# Nanobody variants against an MmcQ/YjbR family DNA-binding protein

The binder covered a surface of the MmcQ/YjbR family DNA-binding protein made of loops, neighbouring strands and a short stretch of helix, where aromatic rings and prolines lay beside a charged arginine. Every structure and binding effect described here was predicted by computation, not measured.

Target sequence: MFRDDDPHLAIVRRHALALPDAQEKVSHGRPAFYTTKVFAYFGGSVRLGPGDFEQHDAAVMVLPDAADEPALRQDPRFWSPAYLGPSGWLGIDLVDLDETELGELLDASYRRTASARLIRRLDASDA

Starting nanobody (VHH) sequence: EVQLVESGGGLVQPGGSLRLSCAASGFTITDYYTYWVRQAPGKGLEWVSEIFGNGITLKYPQSVRGRFTISRDNAKNTLYLQMNSLRPEDTAVYYCAKESYPLGVFSHEGYKEVRGQGTLVTVSS

The two are predicted to dock like this:
Amino acid sequence: MFRDDDPHLAIVRRHALALPDAQEKVSHGRPAFYTTKVFAYFGGSVRLGPGDFEQHDAAVMVLPDAADEPALRQDPRFWSPAYLGPSGWLGIDLVDLDETELGELLDASYRRTASARLIRRLDASDA
Amino acid sequence: EVQLVESGGGLVQPGGSLRLSCAASGFTITDYYTYWVRQAPGKGLEWVSEIFGNGITLKYPQSVRGRFTISRDNAKNTLYLQMNSLRPEDTAVYYCAKESYPLGVFSHEGYKEVRGQGTLVTVSS
């Protein structure tokens, strides 16, 4: 599923764990980043049918800004994760993904999932 | 208690039609991947049709596309399979099924399925 020394995982960790109170755990075989709720997973899969999964091990799954979701679903770089896709989550492969864009996706997902107190802390650190 | 109960099977001539029903209880069908599989005599399980999500995603393998239609009635918590233009090779026990894990909860790495008891469809002259 993942190697702890994966350089893509290192990039995701750097951005995700910089967010206020963010922590990492392994959730069903994948690194997950959370505060009270998970806001990102490293790696994911696309369900092609019953028992038929396409693995994306060097990827991130995020819950995008609700206003952006329709446009992002039209972007061919994004795919619909198994189980999470119908709830609005998107996956994107990390190969050739700009780190600024990765940080923005993680920030948006964090803002959809974290407590109001943590979002206020994030906003204060931006000042 | 989770239950899936299929009905509507029977004997039909080639070219005929049948409608299968699957009454679900103990879970809400819109919360899960739900589908029909079949097992022909002496063969393994073959996925036949799938429906999931509130946007009503429908999927079919090539062997049945254009002939079979999956649907559901969310108020009755029931899946349906409309089978048209039936052929002798469609003879099988048909099962309705769900995945064990609900939508929106996990990125699922391990596949696990719950099936009903099945309903026999025989297509023969």

At the start, target Y83 was surrounded by binder Y33 from CDR1 and by E99, L103, G104 and H108 from CDR3, two of the nanobody's three binding loops. Target R47 formed salt bridges with binder E50 and E99, and further contacts reached target H28, P50, G51, F53 and P86. Each trial edited the incumbent, the best design up to that point.

Trial 1. Y101F removed the hydroxyl from a CDR3 tyrosine that only grazed target Y83. When it was applied, binding was predicted to weaken sharply. The variant could not be placed reliably on the target, a loss that the tyrosine's faint contact did not explain. The starting design stayed the incumbent.

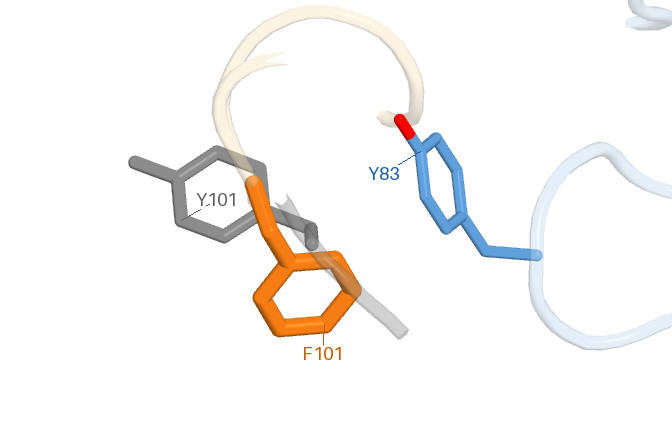
Y101F beside target Y83, with the old side chain in gray, the new one in orange and the target in blue. The close-ups each come from a single predicted structure, whose polar contacts are dashed; some don't hold up in repeat predictions, and the text doesn't count them.

Trial 2. K59W replaced a CDR2 lysine that hydrogen-bonded to the backbone of target R47. The binder with this edit underperformed the incumbent in predicted binding and was dropped. The tryptophan found no lasting partner, although binder framework residue W47 gained contact with target G49. The rigid ring probably could not reproduce the bond made by the long, flexible lysine.

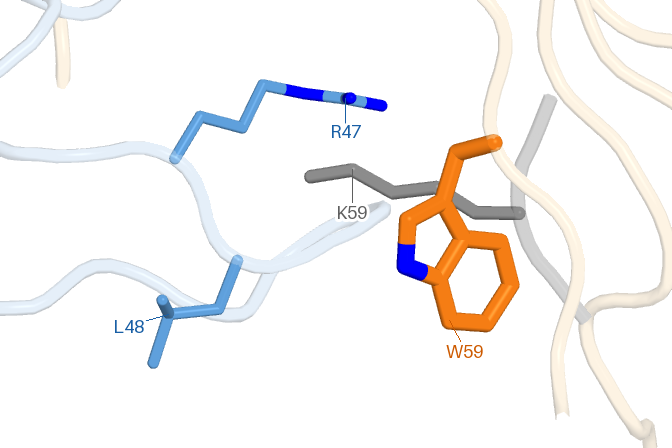
K59W with target R47 and L48.

Trial 3. Y35F/E99R changed a CDR1 tyrosine resting on target P50 and a CDR3 glutamate that lay against target R47 and Y83, salt-bridging the first and hydrogen-bonding to the second. After these edits, the binder was expected to bind far more loosely, and neither was kept. No dependable arrangement of the complex emerged. A positive charge facing target R47 was a plausible cause, but the edits were not tested separately.

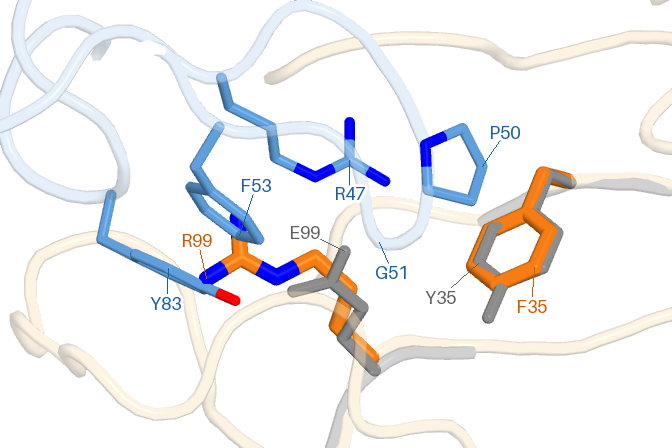
Y35F/E99R laid onto the earlier design's pose, with target R47, P50 and Y83.

Trial 4. G104L added a side chain to a CDR3 glycine whose backbone hydrogen-bonded to that of target Y83. This variant was computed to bind much less tightly than the incumbent and was set aside. Its position on the target was uncertain. Glycine allows close approaches and backbone angles that other residues resist, and the loop may have relied on either.

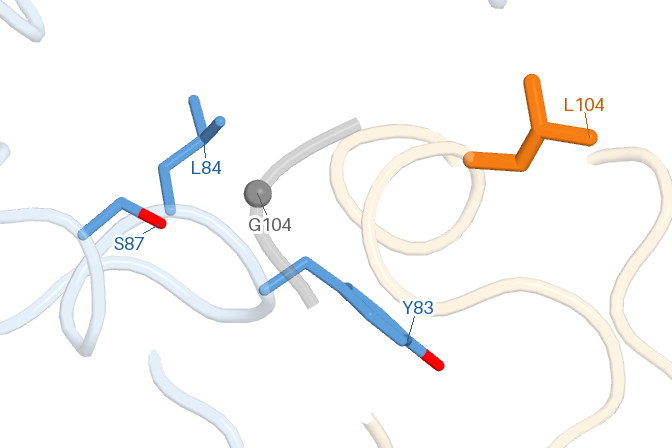
G104L laid onto the earlier design's pose, with target Y83, L84 and S87.

Trial 5. Y101V put a small branched side chain in place of the CDR3 tyrosine that skimmed target Y83. What it produced was essentially unaltered predicted binding, so the incumbent stood. The valine settled against target Y83, suggesting that a compact aliphatic group could serve here without a ring or a hydroxyl.

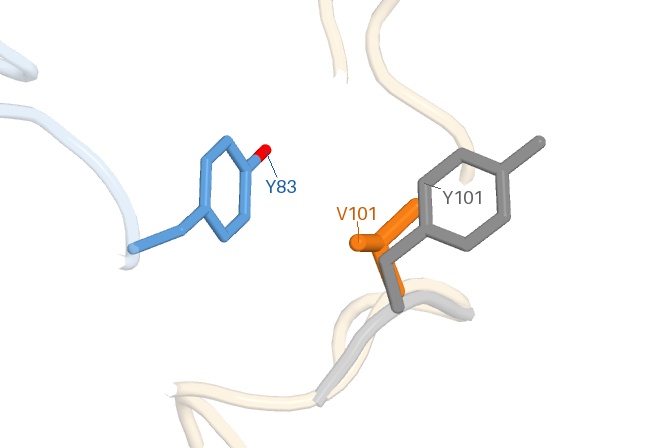
Y101V with target Y83.

Trial 6. Y101N exchanged the same tyrosine, at the fringe of target Y83, for a small polar amide. The variant was rated as strongly lowering predicted affinity and was discarded. It had no well-defined bound position. Asparagine may have suited the target's ring less well than valine, but polarity could not be the whole explanation, since phenylalanine had also fared badly.

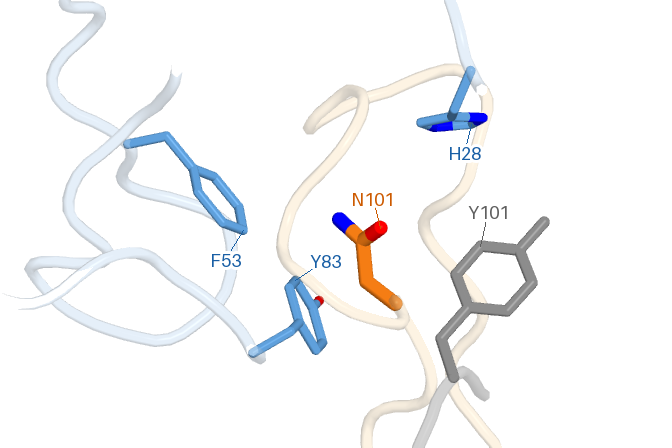
Y101N laid onto the earlier design's pose, with target H28, F53 and Y83.

Trial 7. F52D/S107P replaced a CDR2 phenylalanine lying against target P86 and a CDR3 serine in marginal contact with target H28 and Y83. When both were applied, binding was predicted to persist about unchanged, and neither was carried forward. The aspartate only brushed target P86, while the proline met target Y83. Binder W47, E50 and F106 gained packing against target G49, R47 and Y83, respectively. These gains may have offset the loss of the ring.

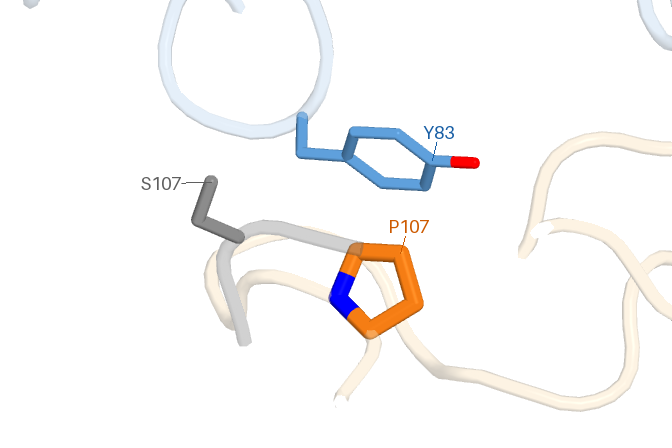
S107P with target Y83, the old binder laid onto the new pose.

Trial 8. F106P replaced a CDR3 phenylalanine that made only glancing contact with target A82, Y83 and L84. The binder with this edit was predicted to outbind the incumbent and took its place. The proline nestled against target H28 and Y41. Its compact ring, which also restricts the backbone, probably let the loop seat where the bulkier phenylalanine had fitted poorly.

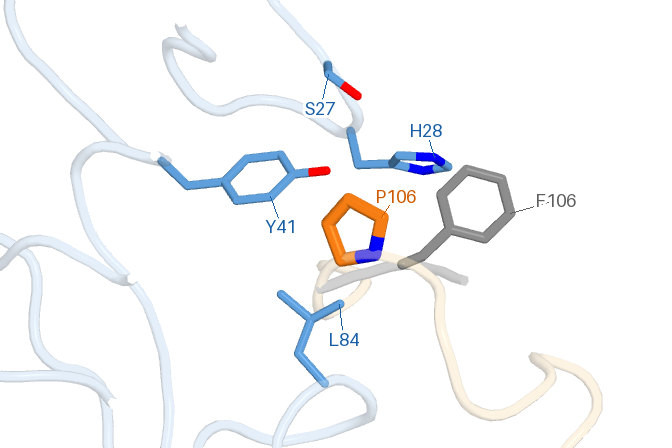
F106P with target S27, H28, Y41 and L84.

Trial 9. Y101I/S107L changed two CDR3 residues that both leaned on target Y83 in the new incumbent. There, binder Y101 also touched and hydrogen-bonded to target H28, and binder S107 hydrogen-bonded to target R30 and S45. After the edits, the binder was expected to bind more tightly, and both were carried forward with F106P. The new side chains each met target Y83, and the leucine also reached target F53. Binder P106 gained contact with target R30, and binder H108 with target H28. Binder E99 traded its packing against target R47 and Y83 for a hydrogen bond to the backbone of target G51. Covering aromatic surface with nonpolar side chains apparently outweighed the lost hydrogen bonds, though neither edit could be credited alone.

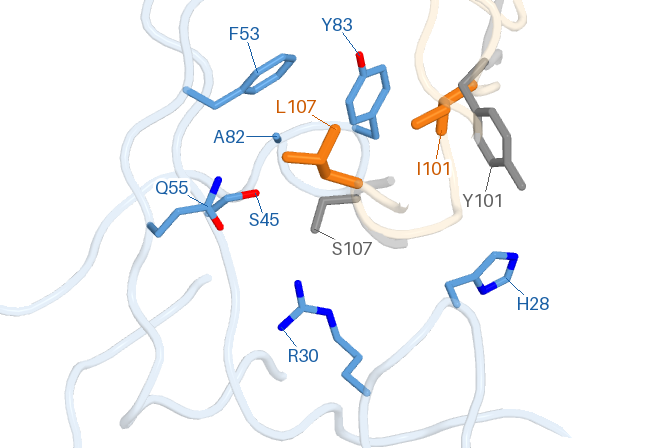
Y101I/S107L with target H28, R30, S45, F53 and Y83.

Trial 10. V105Q placed a longer, polar side chain at a CDR3 position that rested on target H28. This variant was computed to bind about as tightly as the incumbent, which was retained. The glutamine kept that contact, while binder Y33 lost its hydrogen bond to the backbone of target Y83. The position seemed to tolerate some change in size and polarity.

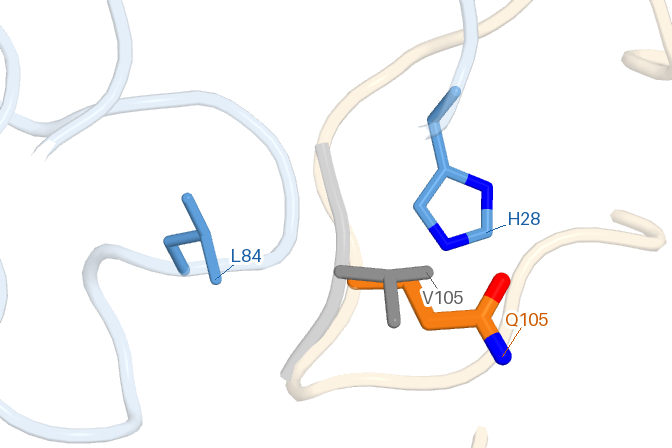
V105Q with target H28 and L84.

Trial 11. L107P replaced the CDR3 leucine that spanned target F53 and Y83. What it produced was weaker predicted binding, so the leucine stayed. The proline kept only the contact with target Y83. Binder P106 parted from target R30, and binder E99 and Y111 lost their hydrogen bonds to target G51 while gaining packing nearby. Proline had been tolerated in place of serine in trial 7, alongside another edit, but it probably lacked the reach of leucine.

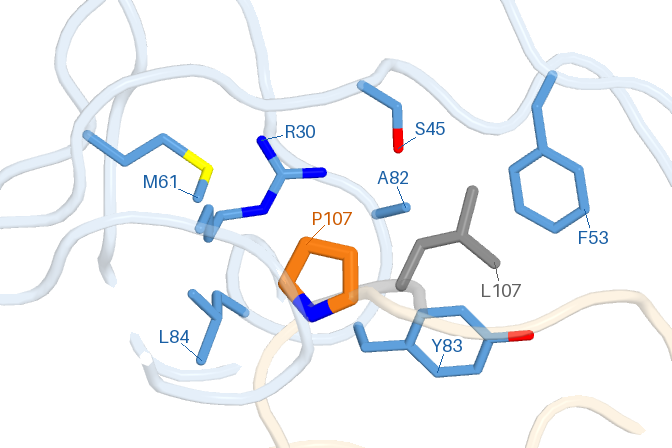
L107P with target R30, F53 and Y83.

Trial 12. E99Y/G104Y put tyrosines at two CDR3 positions. The glutamate had salt-bridged target R47 and hydrogen-bonded to target G51 and Y83, and the glycine had made the backbone bond to target Y83. The variant was rated as greatly lowering predicted affinity and was not kept. No trustworthy complex was obtained. Loss of the charge pair, crowding at the glycine site, or both could have been responsible.

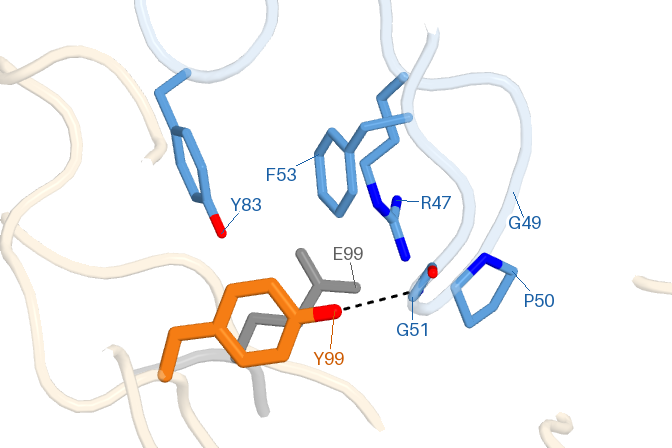
E99Y with target R47, G51 and Y83.

Trial 13. P106Y replaced the CDR3 proline, by then seated among target H28, R30, Y41 and L84. When it was applied, binding was predicted to weaken, and the proline was retained. The tyrosine kept those partners, reached target M61 and hydrogen-bonded to target R30. However, binder V105 lost target H28, binder L107 lost target F53, and binder E99 lost its bond to target G51. The large ring seemed to gain its contacts by displacing other parts of the loop.

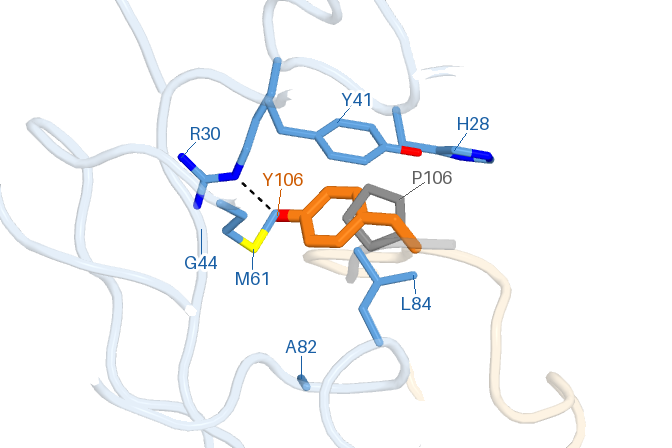
P106Y with target H28, R30, Y41, M61 and L84.

Trial 14. E99W/L103E removed the CDR3 glutamate bonded to target R47, G51 and Y83, and changed a leucine in the same loop that lay across target Y83 and P86. The binder with these edits fell far short of the incumbent in predicted binding and was dropped. Its placement on the target was unresolved. Tryptophan could not form the salt bridge, and the new glutamate put charge against largely nonpolar rings, so either may have done the damage.

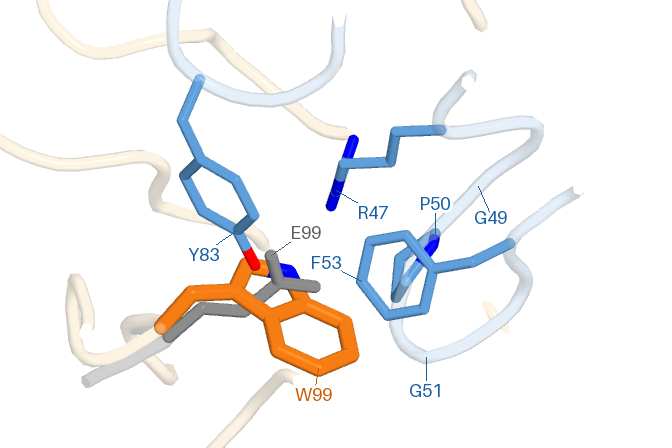
E99W laid onto the earlier design's pose, with target R47, G51 and Y83.

Trial 15. E99D shortened by one methylene the CDR3 acid that paired with target R47 and hydrogen-bonded to target Y83 and the G51 backbone. After this edit, the binder was expected to bind more tightly and became the incumbent. The aspartate kept the salt bridge and the bond to target Y83, gave up the bond to target G51, and fitted closely against Y83. The shorter acid probably held the main interactions with less flexibility to lose on binding.

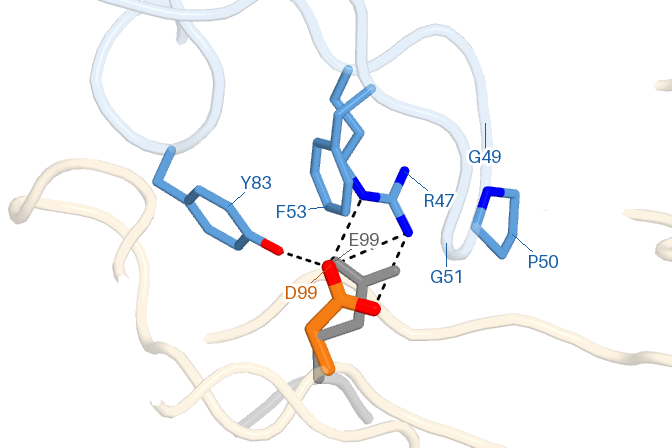
E99D with target R47, G51 and Y83.

Trial 16. P106F restored the starting phenylalanine in place of the CDR3 proline that touched target H28, R30, Y41 and L84. This variant was computed to bind much less tightly than the incumbent and was rejected. The ring kept those partners and added target S27 and M61, and its backbone hydrogen-bonded to target H28. Despite further gains elsewhere, binder L103, V105 and L107 lost contact with target Y83, H28 and F53, respectively. As with tyrosine, bulk here appeared to unseat the neighbouring residues.

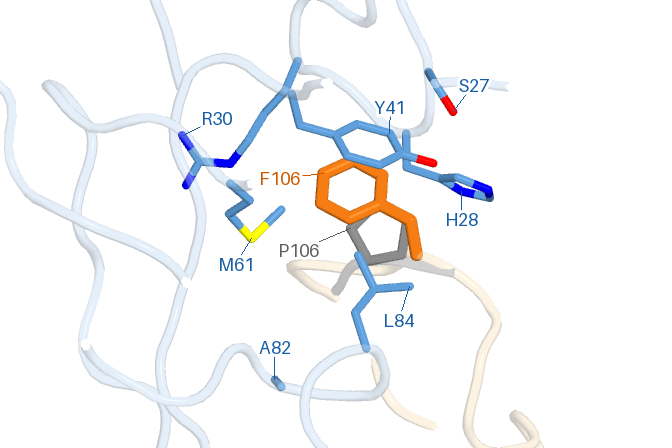
P106F with target S27, H28, R30, Y41, M61 and L84.

Trial 17. G104L, now in the remodelled CDR3, again replaced the glycine bonded to the backbone of target Y83. What it produced was far weaker predicted binding, and the incumbent remained. This time the backbone bond survived and the leucine touched target S87. Binder P106 lost target R30, binder L107 lost target F53, and binder H108 shifted from target H28 to M1, R30 and Q55. Making room for a side chain probably distorted the rest of the loop.

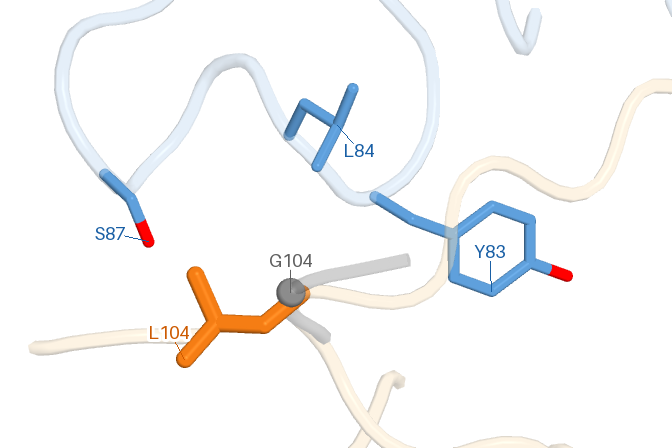
G104L with target Y83, L84 and S87.

The best design overall was the incumbent from trial 15, carrying E99D/Y101I/F106P/S107L, all in CDR3. It ranked far above the start in predicted binding, and its interface was modelled with confidence.

Final sequence: EVQLVESGGGLVQPGGSLRLSCAASGFTITDYYTYWVRQAPGKGLEWVSEIFGNGITLKYPQSVRGRFTISRDNAKNTLYLQMNSLRPEDTAVYYCAKDSIPLGVPLHEGYKEVRGQGTLVTVSS

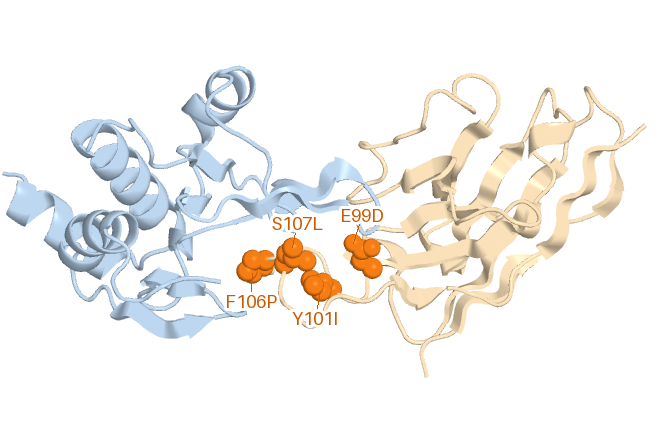
The whole final complex, with the target in pale blue, the binder in pale orange and the side chains of E99D/Y101I/F106P/S107L as orange spheres.

Taken together, the predictions favored a binder that enclosed target Y83 and met target R47 with negative charge. At binder position 99 they preferred aspartate to glutamate. Every variant without an acid there fared far worse, although each carried a second edit. They favored glycine at binder position 104, against the backbone of target Y83, and proline at 106, against target H28, R30, Y41 and L84. Isoleucine at 101 and leucine at 107 were favored as a pair, with the leucine bridging target F53 and Y83, while position 105 accepted valine or glutamine. Binder Y33, E50 and L103 also supported the final interface, but none was tested alone.

The predictions argued against aromatic rings at binder position 106, bulk at 104, phenylalanine or asparagine at 101, proline in place of leucine at 107, and tryptophan at 59. They favored side chains that let the whole of CDR3 sit against the target over larger ones that gained contacts at their neighbours' expense.